A binder for this site on tRNA 2-thiouridine synthesizing protein B from Tolumonas faces a mixed chemical surface. Aliphatic and aromatic side chains lie among acids and lysines, and covering the former can strip water from the latter.

Target sequence: MLHVISSSPFAQTTLQNCLEFMQSDDQLVLVQDAVIATAVDKWSSILGNREVYVLHEDLQARALKAKVGKIITMEGYVDLVVTYGSPLCW

Starting nanobody (VHH): QVQLVETGGGLVQPGGSLKLSCAASGSDSKFDSMGWYRQAPGKQRELVATMLSDGSFVSEDSVKGRFTISRDNAKNTVYLQMNSLKPEDTAVYYCNAFLVSGGPREYWGQGTQVTVSS

Predicted structure:
Amino acid sequence: MLHVISSSPFAQTTLQNCLEFMQSDDQLVLVQDAVIATAVDKWSSILGNREVYVLHEDLQARALKAKVGKIITMEGYVDLVVTYGSPLCW
Amino acid sequence: QVQLVETGGGLVQPGGSLKLSCAASGSDSKFDSMGWYRQAPGKQRELVATMLSDGSFVSEDSVKGRFTISRDNAKNTVYLQMNSLKPEDTAVYYCNAFLVSGGPREYWGQGTQVTVSS
């Protein structure tokens, strides 16, 4: 299952809730304000062992540099949806 | 089976230049990203620069203005032009390629040594 988080983990608990809900073969994509989780030490440490995708456009728009995760384009995100089906959005 | 082969490493004096090349074989797919990481002795591997399939790129601040990443999609090859080399750039440089289509997969080269010393 593909999970998509759009809210900052400093504003909402949705990323934490998603991480507790996810199964081992689920995939996680961070978009919009959620991309900050890849760029700060607290959350990059929490995410560090997990395959996490982060949208380049949203990092660039917020002047953030990811410390963890795989940076993808919108085209890469579409490929994930084709592969894993309609996402569960949080 | 996909293989990444790095070339272009070597010994160079401070202020010198090297051009790394990494060719991917065993796949006709356009990789979502191709790029370079490096690992100095006693340190963790770090991203140097990566180029995404749309032509955008990400690079570390310490190499901005000195290193230039480029791709030749027809050859499935990524290049790293390294100018104004410093002793701090001494490391093993690893090619990395990432593909999402058909399920996410990551590939690594064997690494090429870059040594900057007088």

Every structure and every verdict on binding here comes from a prediction of the interface, with nothing measured. Residues are numbered sequentially along each chain, without an antibody scheme, and belong to the binder unless marked as the target's.

In the starting model, CDR3 lays F98 against target Y53 and K70, V100 against target D79 and L80, and P104 against target Y53 and Y84. CDR2 meets target H56, I71 and T73, while D32 in CDR1 sits near target D79. Each design is made from the baseline, the best design so far, and compared with it.

## Design 1: V100H

V100H in CDR3 ranks far lower than the starting baseline. Valine rests against target helix residues D79 and L80, whereas the histidine variant cannot be placed reliably on the target. A broader, more polar ring probably fits this spot poorly, and valine stays.

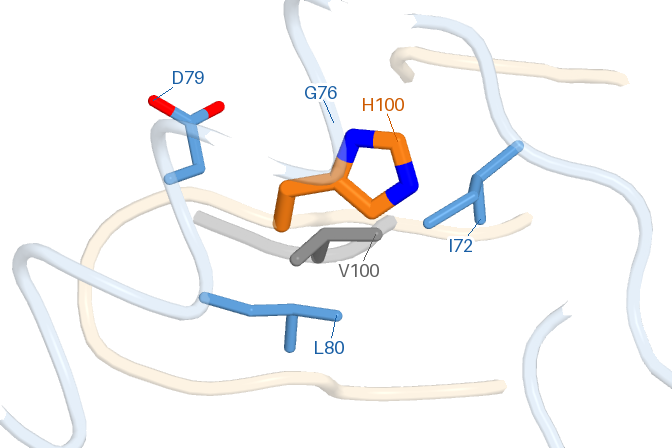
V100H beside target I72, G76, D79 and L80, with the old side chain gray, the new one orange and the target's residues blue. Here and below, any dashes link polar atoms that lie close in one sampled model; the text goes by what most predictions agree on, which may be fewer bonds.

## Design 2: S53T, S56Y, S59T

Together, the CDR2 substitutions S53T, S56Y and S59T are predicted to impair binding and are dropped. Y56 gains packing against target H56 and I71, but position 59 loses its backbone hydrogen bond to target K65, and position 53 no longer brushes target T73 and E75. The losses may outweigh the added aromatic contact, though the individual effects cannot be separated.

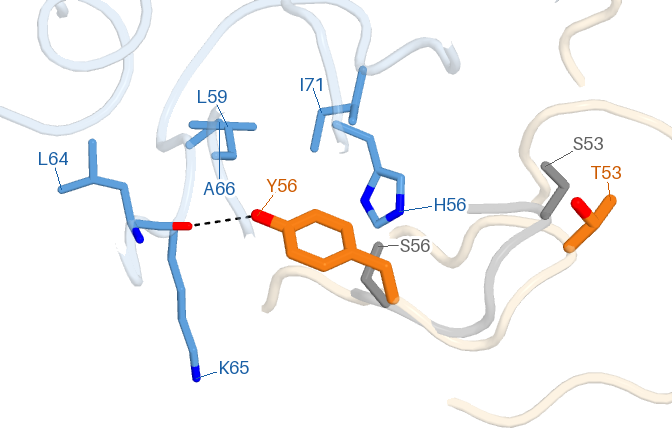
S56Y and S53T, with the old binder laid onto the new pose and target H56, K65 and I71 among the residues drawn.

## Design 3: G102R, E106D

Combining G102R and E106D in CDR3 leaves the ranking essentially unchanged. Arginine only grazes target T83, as glycine does. The shorter D106 keeps the salt bridge to target K70 but lies near the like charge of target E51, while V100 gains contact with target G76. These changes may be minor or may cancel, and neither substitution is kept.

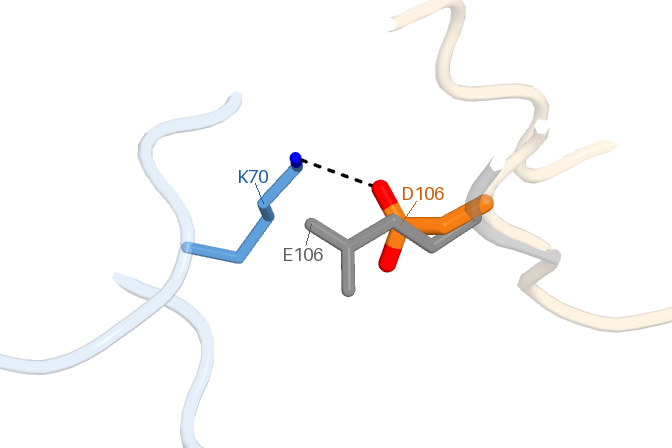
E106D beside target K70.

## Design 4: D54N, S56T, S59Y

With D54N, S56T and S59Y in CDR2, the design ranks far lower and is set aside. In the baseline, D54 leans on target T73 and the S59 backbone hydrogen-bonds to target K65. The variant has no dependable binding geometry, so contacts cannot show which substitution is responsible.

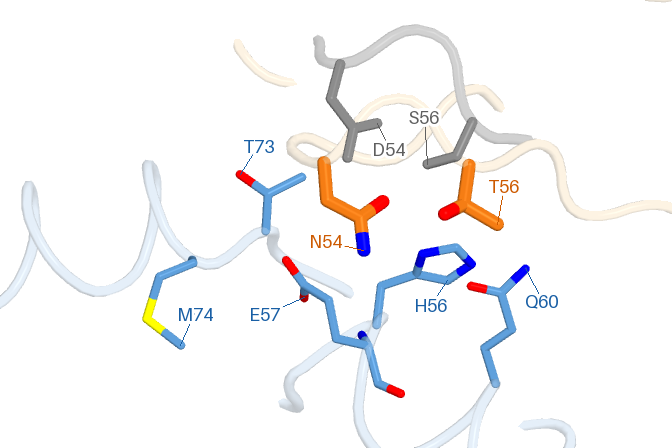
D54N and S56T laid onto the earlier pose, near target H56, E57 and T73.

## Design 5: P104D

P104D in CDR3 is predicted to impair binding severely. Proline lies against target Y53 and Y84, and with aspartate no convincing complex emerges. A carboxylate is probably a poor replacement for a nonpolar ring beside these tyrosines, and the loop also loses proline's backbone restraint. Proline stays.

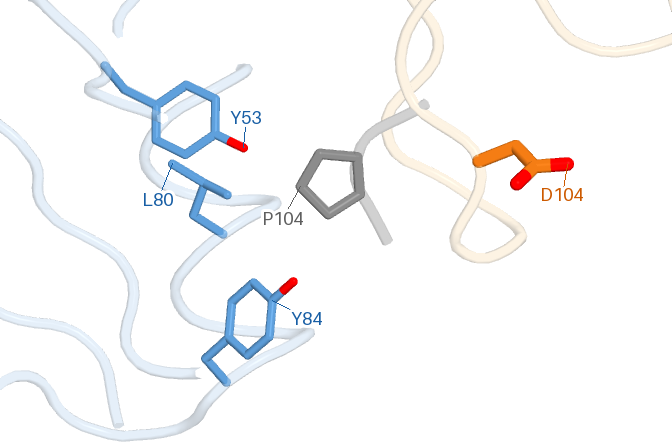
P104D overlaid on the earlier pose, with target Y53, L80 and Y84.

## Design 6: L52A, S53V, G102S

L52A and S53V in CDR2, joined by G102S in CDR3, rank far lower and are discarded. L52 covers target H56 and T73 in the baseline, while the other two positions make only glancing contact. The variant's placement is uncertain. Removing most of the leucine side chain is a plausible cause, but it is not tested alone.

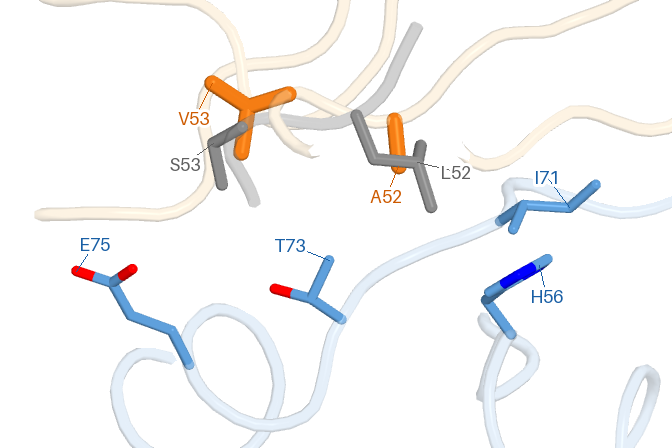
L52A and S53V with target H56, I71, T73 and E75.

## Design 7: D32N

D32N in CDR1 is predicted to improve binding and becomes the baseline. Aspartate holds a negative charge near target D79. Asparagine is similar in size but neutral, and it hydrogen-bonds to the backbone of target I71 and T73 while touching target I72. Relief of repulsion and an amide that can donate hydrogen bonds probably both help.

Elsewhere, K30 gains a salt bridge to target E75, V100 reaches target G76, and G103 forms a backbone hydrogen bond to target T83.

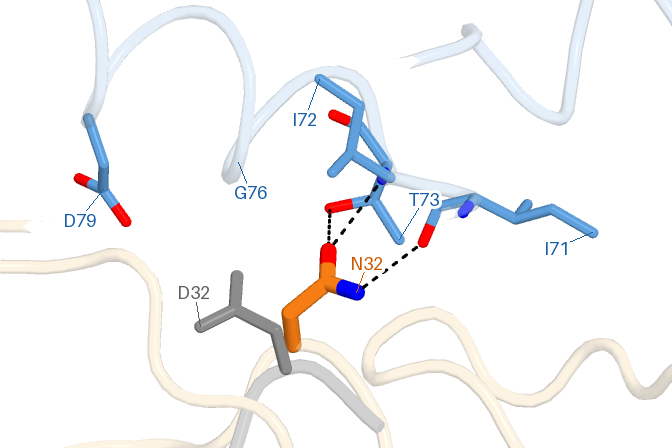
D32N among target I71, I72, T73, G76 and D79.

## Design 8: S33D, V100I

Adding S33D in CDR1 and V100I in CDR3 gives a design that ranks higher, so both carry forward. S33 has no consistent partner, whereas D33 forms a salt bridge with target K70, which gives up its pairing with E106. Isoleucine retains valine's contacts with target G76, D79 and L80 and, being one carbon larger, also reaches target I72. The G103 hydrogen bond is lost, but S53 gains one to target T73. Either substitution could supply the benefit.

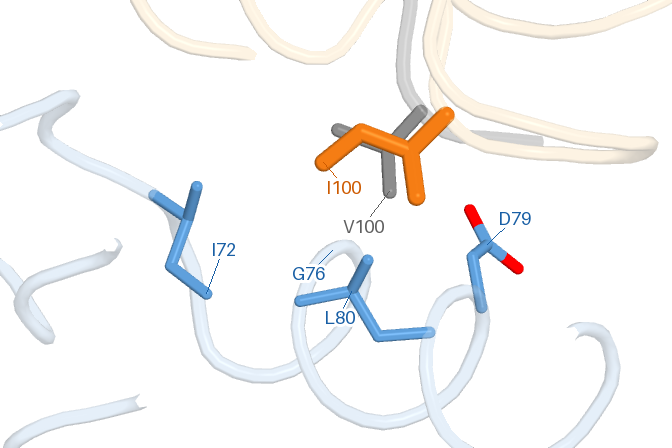
V100I against target I72, G76, D79 and L80.

## Design 9: I100R

I100R in CDR3 ranks far below the baseline and is not kept. Isoleucine's packing on target I72, G76, D79 and L80 gives way to an unreliable model of the complex. Although target D79 offers an opposite charge, arginine is probably too long and too polar for this spot.

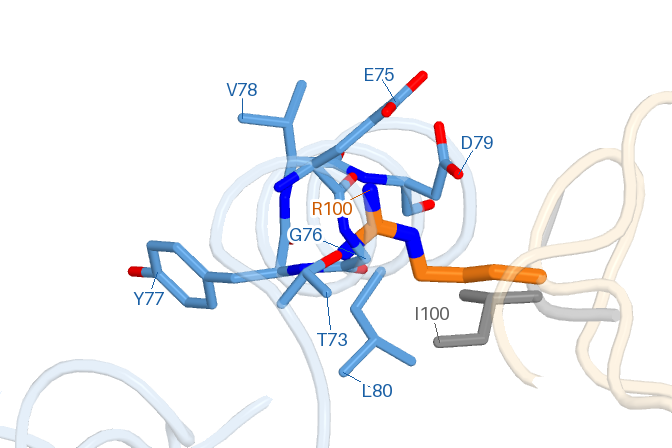
I100R laid onto the earlier pose, near target E75, G76, D79 and L80.

## Design 10: G103D

A large loss of predicted binding follows G103D in CDR3, so glycine stays. Glycine skims target T83, while aspartate finds no lasting partner, and V58 loses its packing on target I71. These modest changes do not explain so large a drop. The loop may need glycine's backbone freedom, or may tolerate charge poorly here.

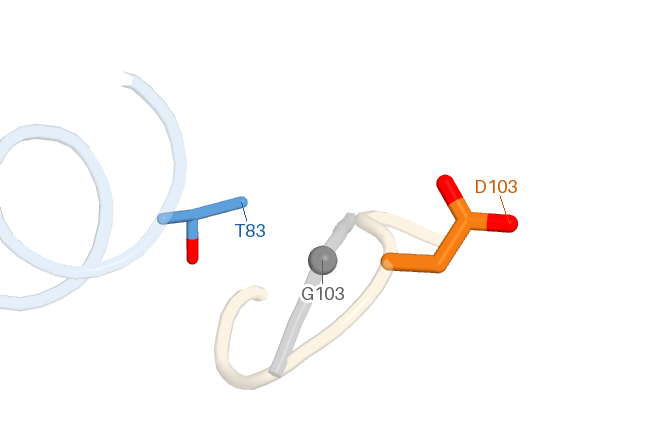
G103D near target T83.

## Design 11: N32Y, G102V, G103Q

The combination of N32Y in CDR1 with G102V and G103Q in CDR3 ranks far lower, leaving the baseline in place. No trustworthy arrangement of the complex is found. Tyrosine removes the amide that bonds to the backbone of target I71 and T73, and replacing both glycines restricts the loop near target T83. Any of these changes could contribute.

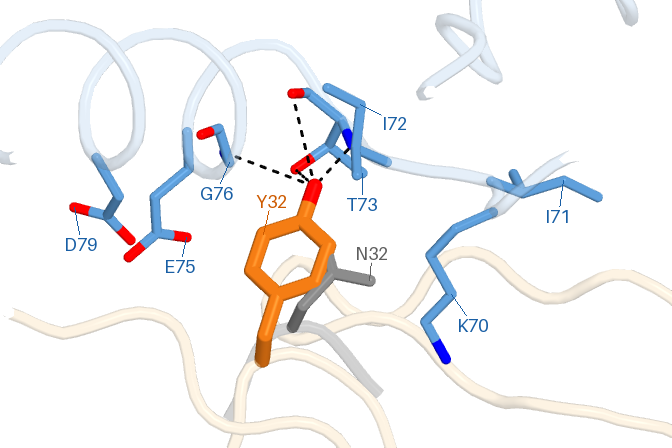
N32Y with target I71, I72, T73, D79 and their neighbours.

## Design 12: G103L

On its own, G103L in CDR3 is predicted to impair binding and is dropped. Leucine trades a faint contact with target T83 for a faint one with target Y84. G102 gains a backbone hydrogen bond to target T83, but D54 comes near the like charge of target E57. Since an acid and a hydrocarbon both rank below glycine, loop geometry seems a likelier common cause than charge.

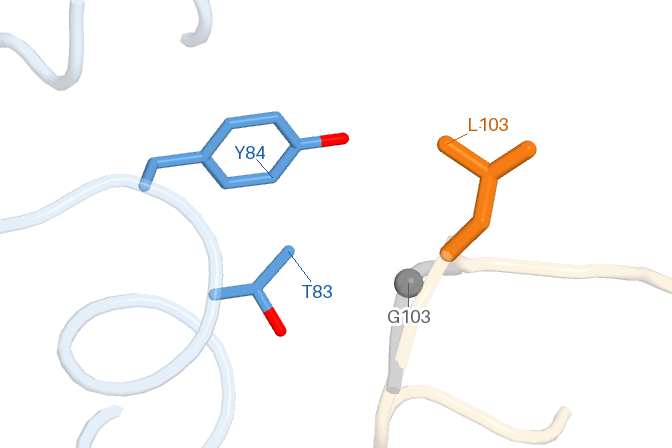
G103L beside target T83 and Y84.

## Design 13: I100E

I100E in CDR3 ranks much lower, and isoleucine is retained. The variant cannot be positioned with confidence. In the baseline geometry, glutamate would bring a carboxylate against nonpolar target I72 and L80 and next to acidic target D79, probably paying for both lost hydration and repulsion.

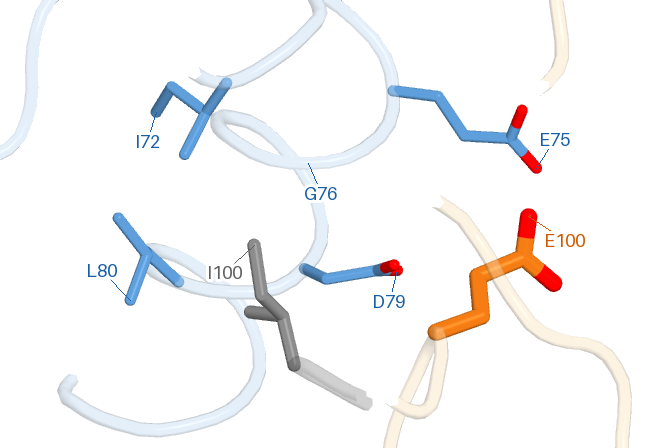
I100E superposed on the earlier pose, with target I72, E75, G76, D79 and L80.

## Design 14: N32D, S101R

Pairing the CDR1 reversal N32D with S101R in CDR3 is predicted to impair binding, and neither is kept. Where serine hardly reaches target D79, R101 forms a salt bridge with it and also lies against target V82. However, D32 gives up the hydrogen bonds to the target backbone and restores a like charge near target D79. Design 7 suggests that the reversal is the cost, leaving arginine's own value unknown.

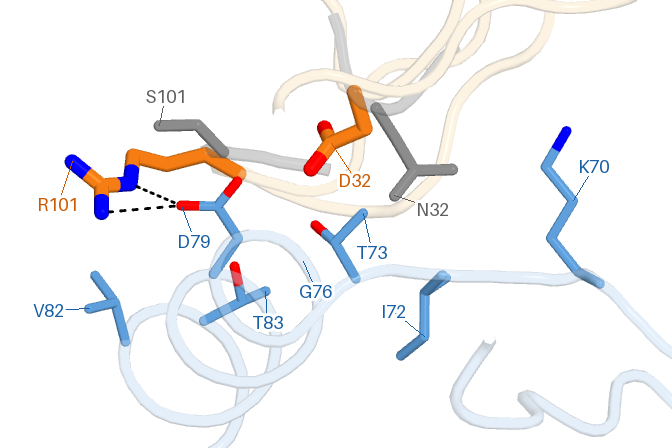
N32D and S101R with target I72, T73, D79, V82 and nearby residues.

## Design 15: L52F, F57Y, S101L

L52F and F57Y in CDR2, together with S101L in CDR3, rank higher and form the new baseline. F52 presents a broad aromatic face to leucine's former partners, target H56, I71 and T73. Y57, like phenylalanine, only brushes target H56. L101 turns a marginal contact into packing on target D79 and V82.

Polar contacts shift too: N32 gains a hydrogen bond to target D79 and loses the one to target I71, while target E75 exchanges its salt bridge with K30 for a hydrogen bond with S53. Fuller packing at 52 or 101 is a reasonable explanation, but no substitution is isolated.

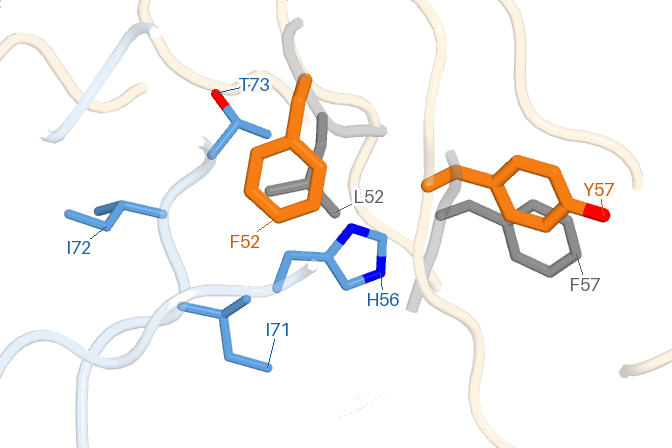
L52F and F57Y with target H56, I71, I72 and T73.

## Design 16: I100S

I100S in CDR3 is predicted to impair binding greatly and is rejected. Serine makes a hydrogen bond to target D79 but surrenders isoleucine's packing on target G76, D79 and L80. Taken with histidine, arginine and glutamate, this suggests that the position needs a compact hydrocarbon surface, for which a polar contact is poor compensation.

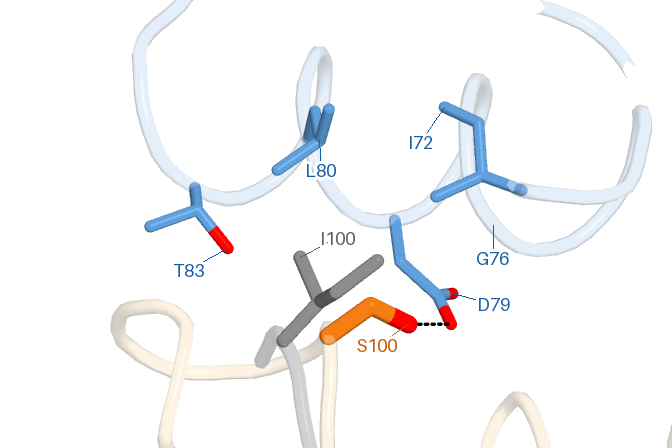
I100S near target I72, G76, D79, L80 and T83.

## Design 17: F98Y, G103Y

The CDR3 pair F98Y and G103Y ranks lower and does not carry forward. Y98 preserves the packing on target Y53 and K70 and adds a hydrogen bond to that tyrosine. Y103 scarcely meets target T83, and N32 loses its bond to target D79. Earlier results at 103 make the loss of glycine the likelier cause, though F98Y is not tested separately.

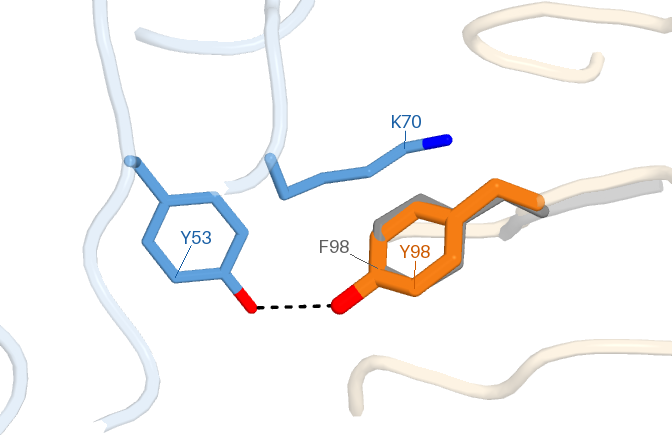
F98Y against target Y53 and K70.

## Design 18: G103S, P104W

With G103S and P104W in CDR3, the design ranks far lower and the baseline stands. S103 stays marginal, while tryptophan leaves proline's partner, target Y84, and spreads over target E51, V52, Y53 and K70. Meanwhile, I100 loses packing on target D79 and L101 on target V82. The pair may reshape the loop, gaining contact in one place at the expense of its fit along the helix.

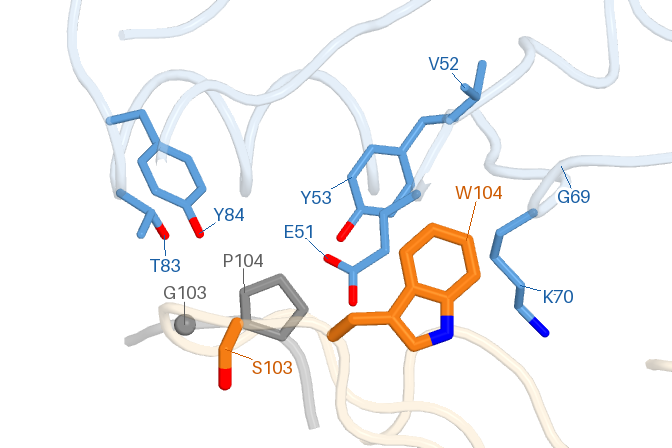
P104W and G103S with target E51, V52, Y53, K70, T83 and Y84.

## Design 19: L101I

L101I in CDR3 makes no appreciable difference to predicted binding, and leucine stays. Both isomers rest on target D79 and V82, which suggests that this patch is insensitive to where the side chain branches.

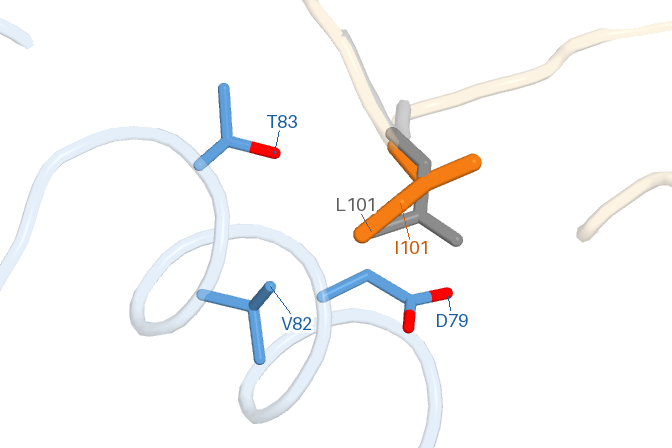
L101I beside target D79, V82 and T83.

## The resulting binder

Design 15 is the best overall and ranks far higher than the start. It carries D32N, S33D, L52F, F57Y, V100I and S101L, and its interface is modelled with confidence.

Final sequence: QVQLVETGGGLVQPGGSLKLSCAASGSDSKFNDMGWYRQAPGKQRELVATMFSDGSYVSEDSVKGRFTISRDNAKNTVYLQMNSLKPEDTAVYYCNAFLILGGPREYWGQGTQVTVSS

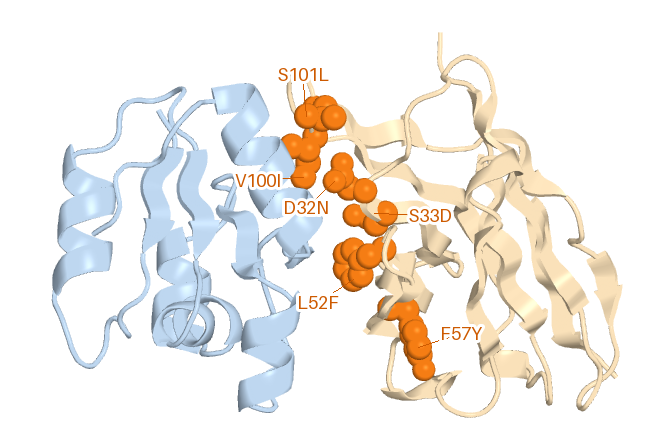
The whole final complex, with the target pale blue, the binder pale orange and the side chains that differ from the start as orange spheres.

The predictions favor a binder that lays nonpolar CDR3 side chains along the target helix. Position 100 shows the clearest preference: isoleucine or valine against target G76, D79 and L80. Leucine and isoleucine serve about equally at 101, glycine is preferred at 103, and proline suits 104 beside target Y84. In the best model, F98 covers target Y53 and K70, and F52 covers target H56, I71 and T73.

Around this packing, the predictions favor a neutral amide at 32 near target D79. The best model also pairs D33 with target K70 and framework D61 with target K65, although neither salt bridge is tested alone. The changes to avoid, on this computed evidence, are an acid at 32 or 104, a polar or charged side chain at 100, replacement of G103, and added bulk that gains new contacts while loosening those on the helix.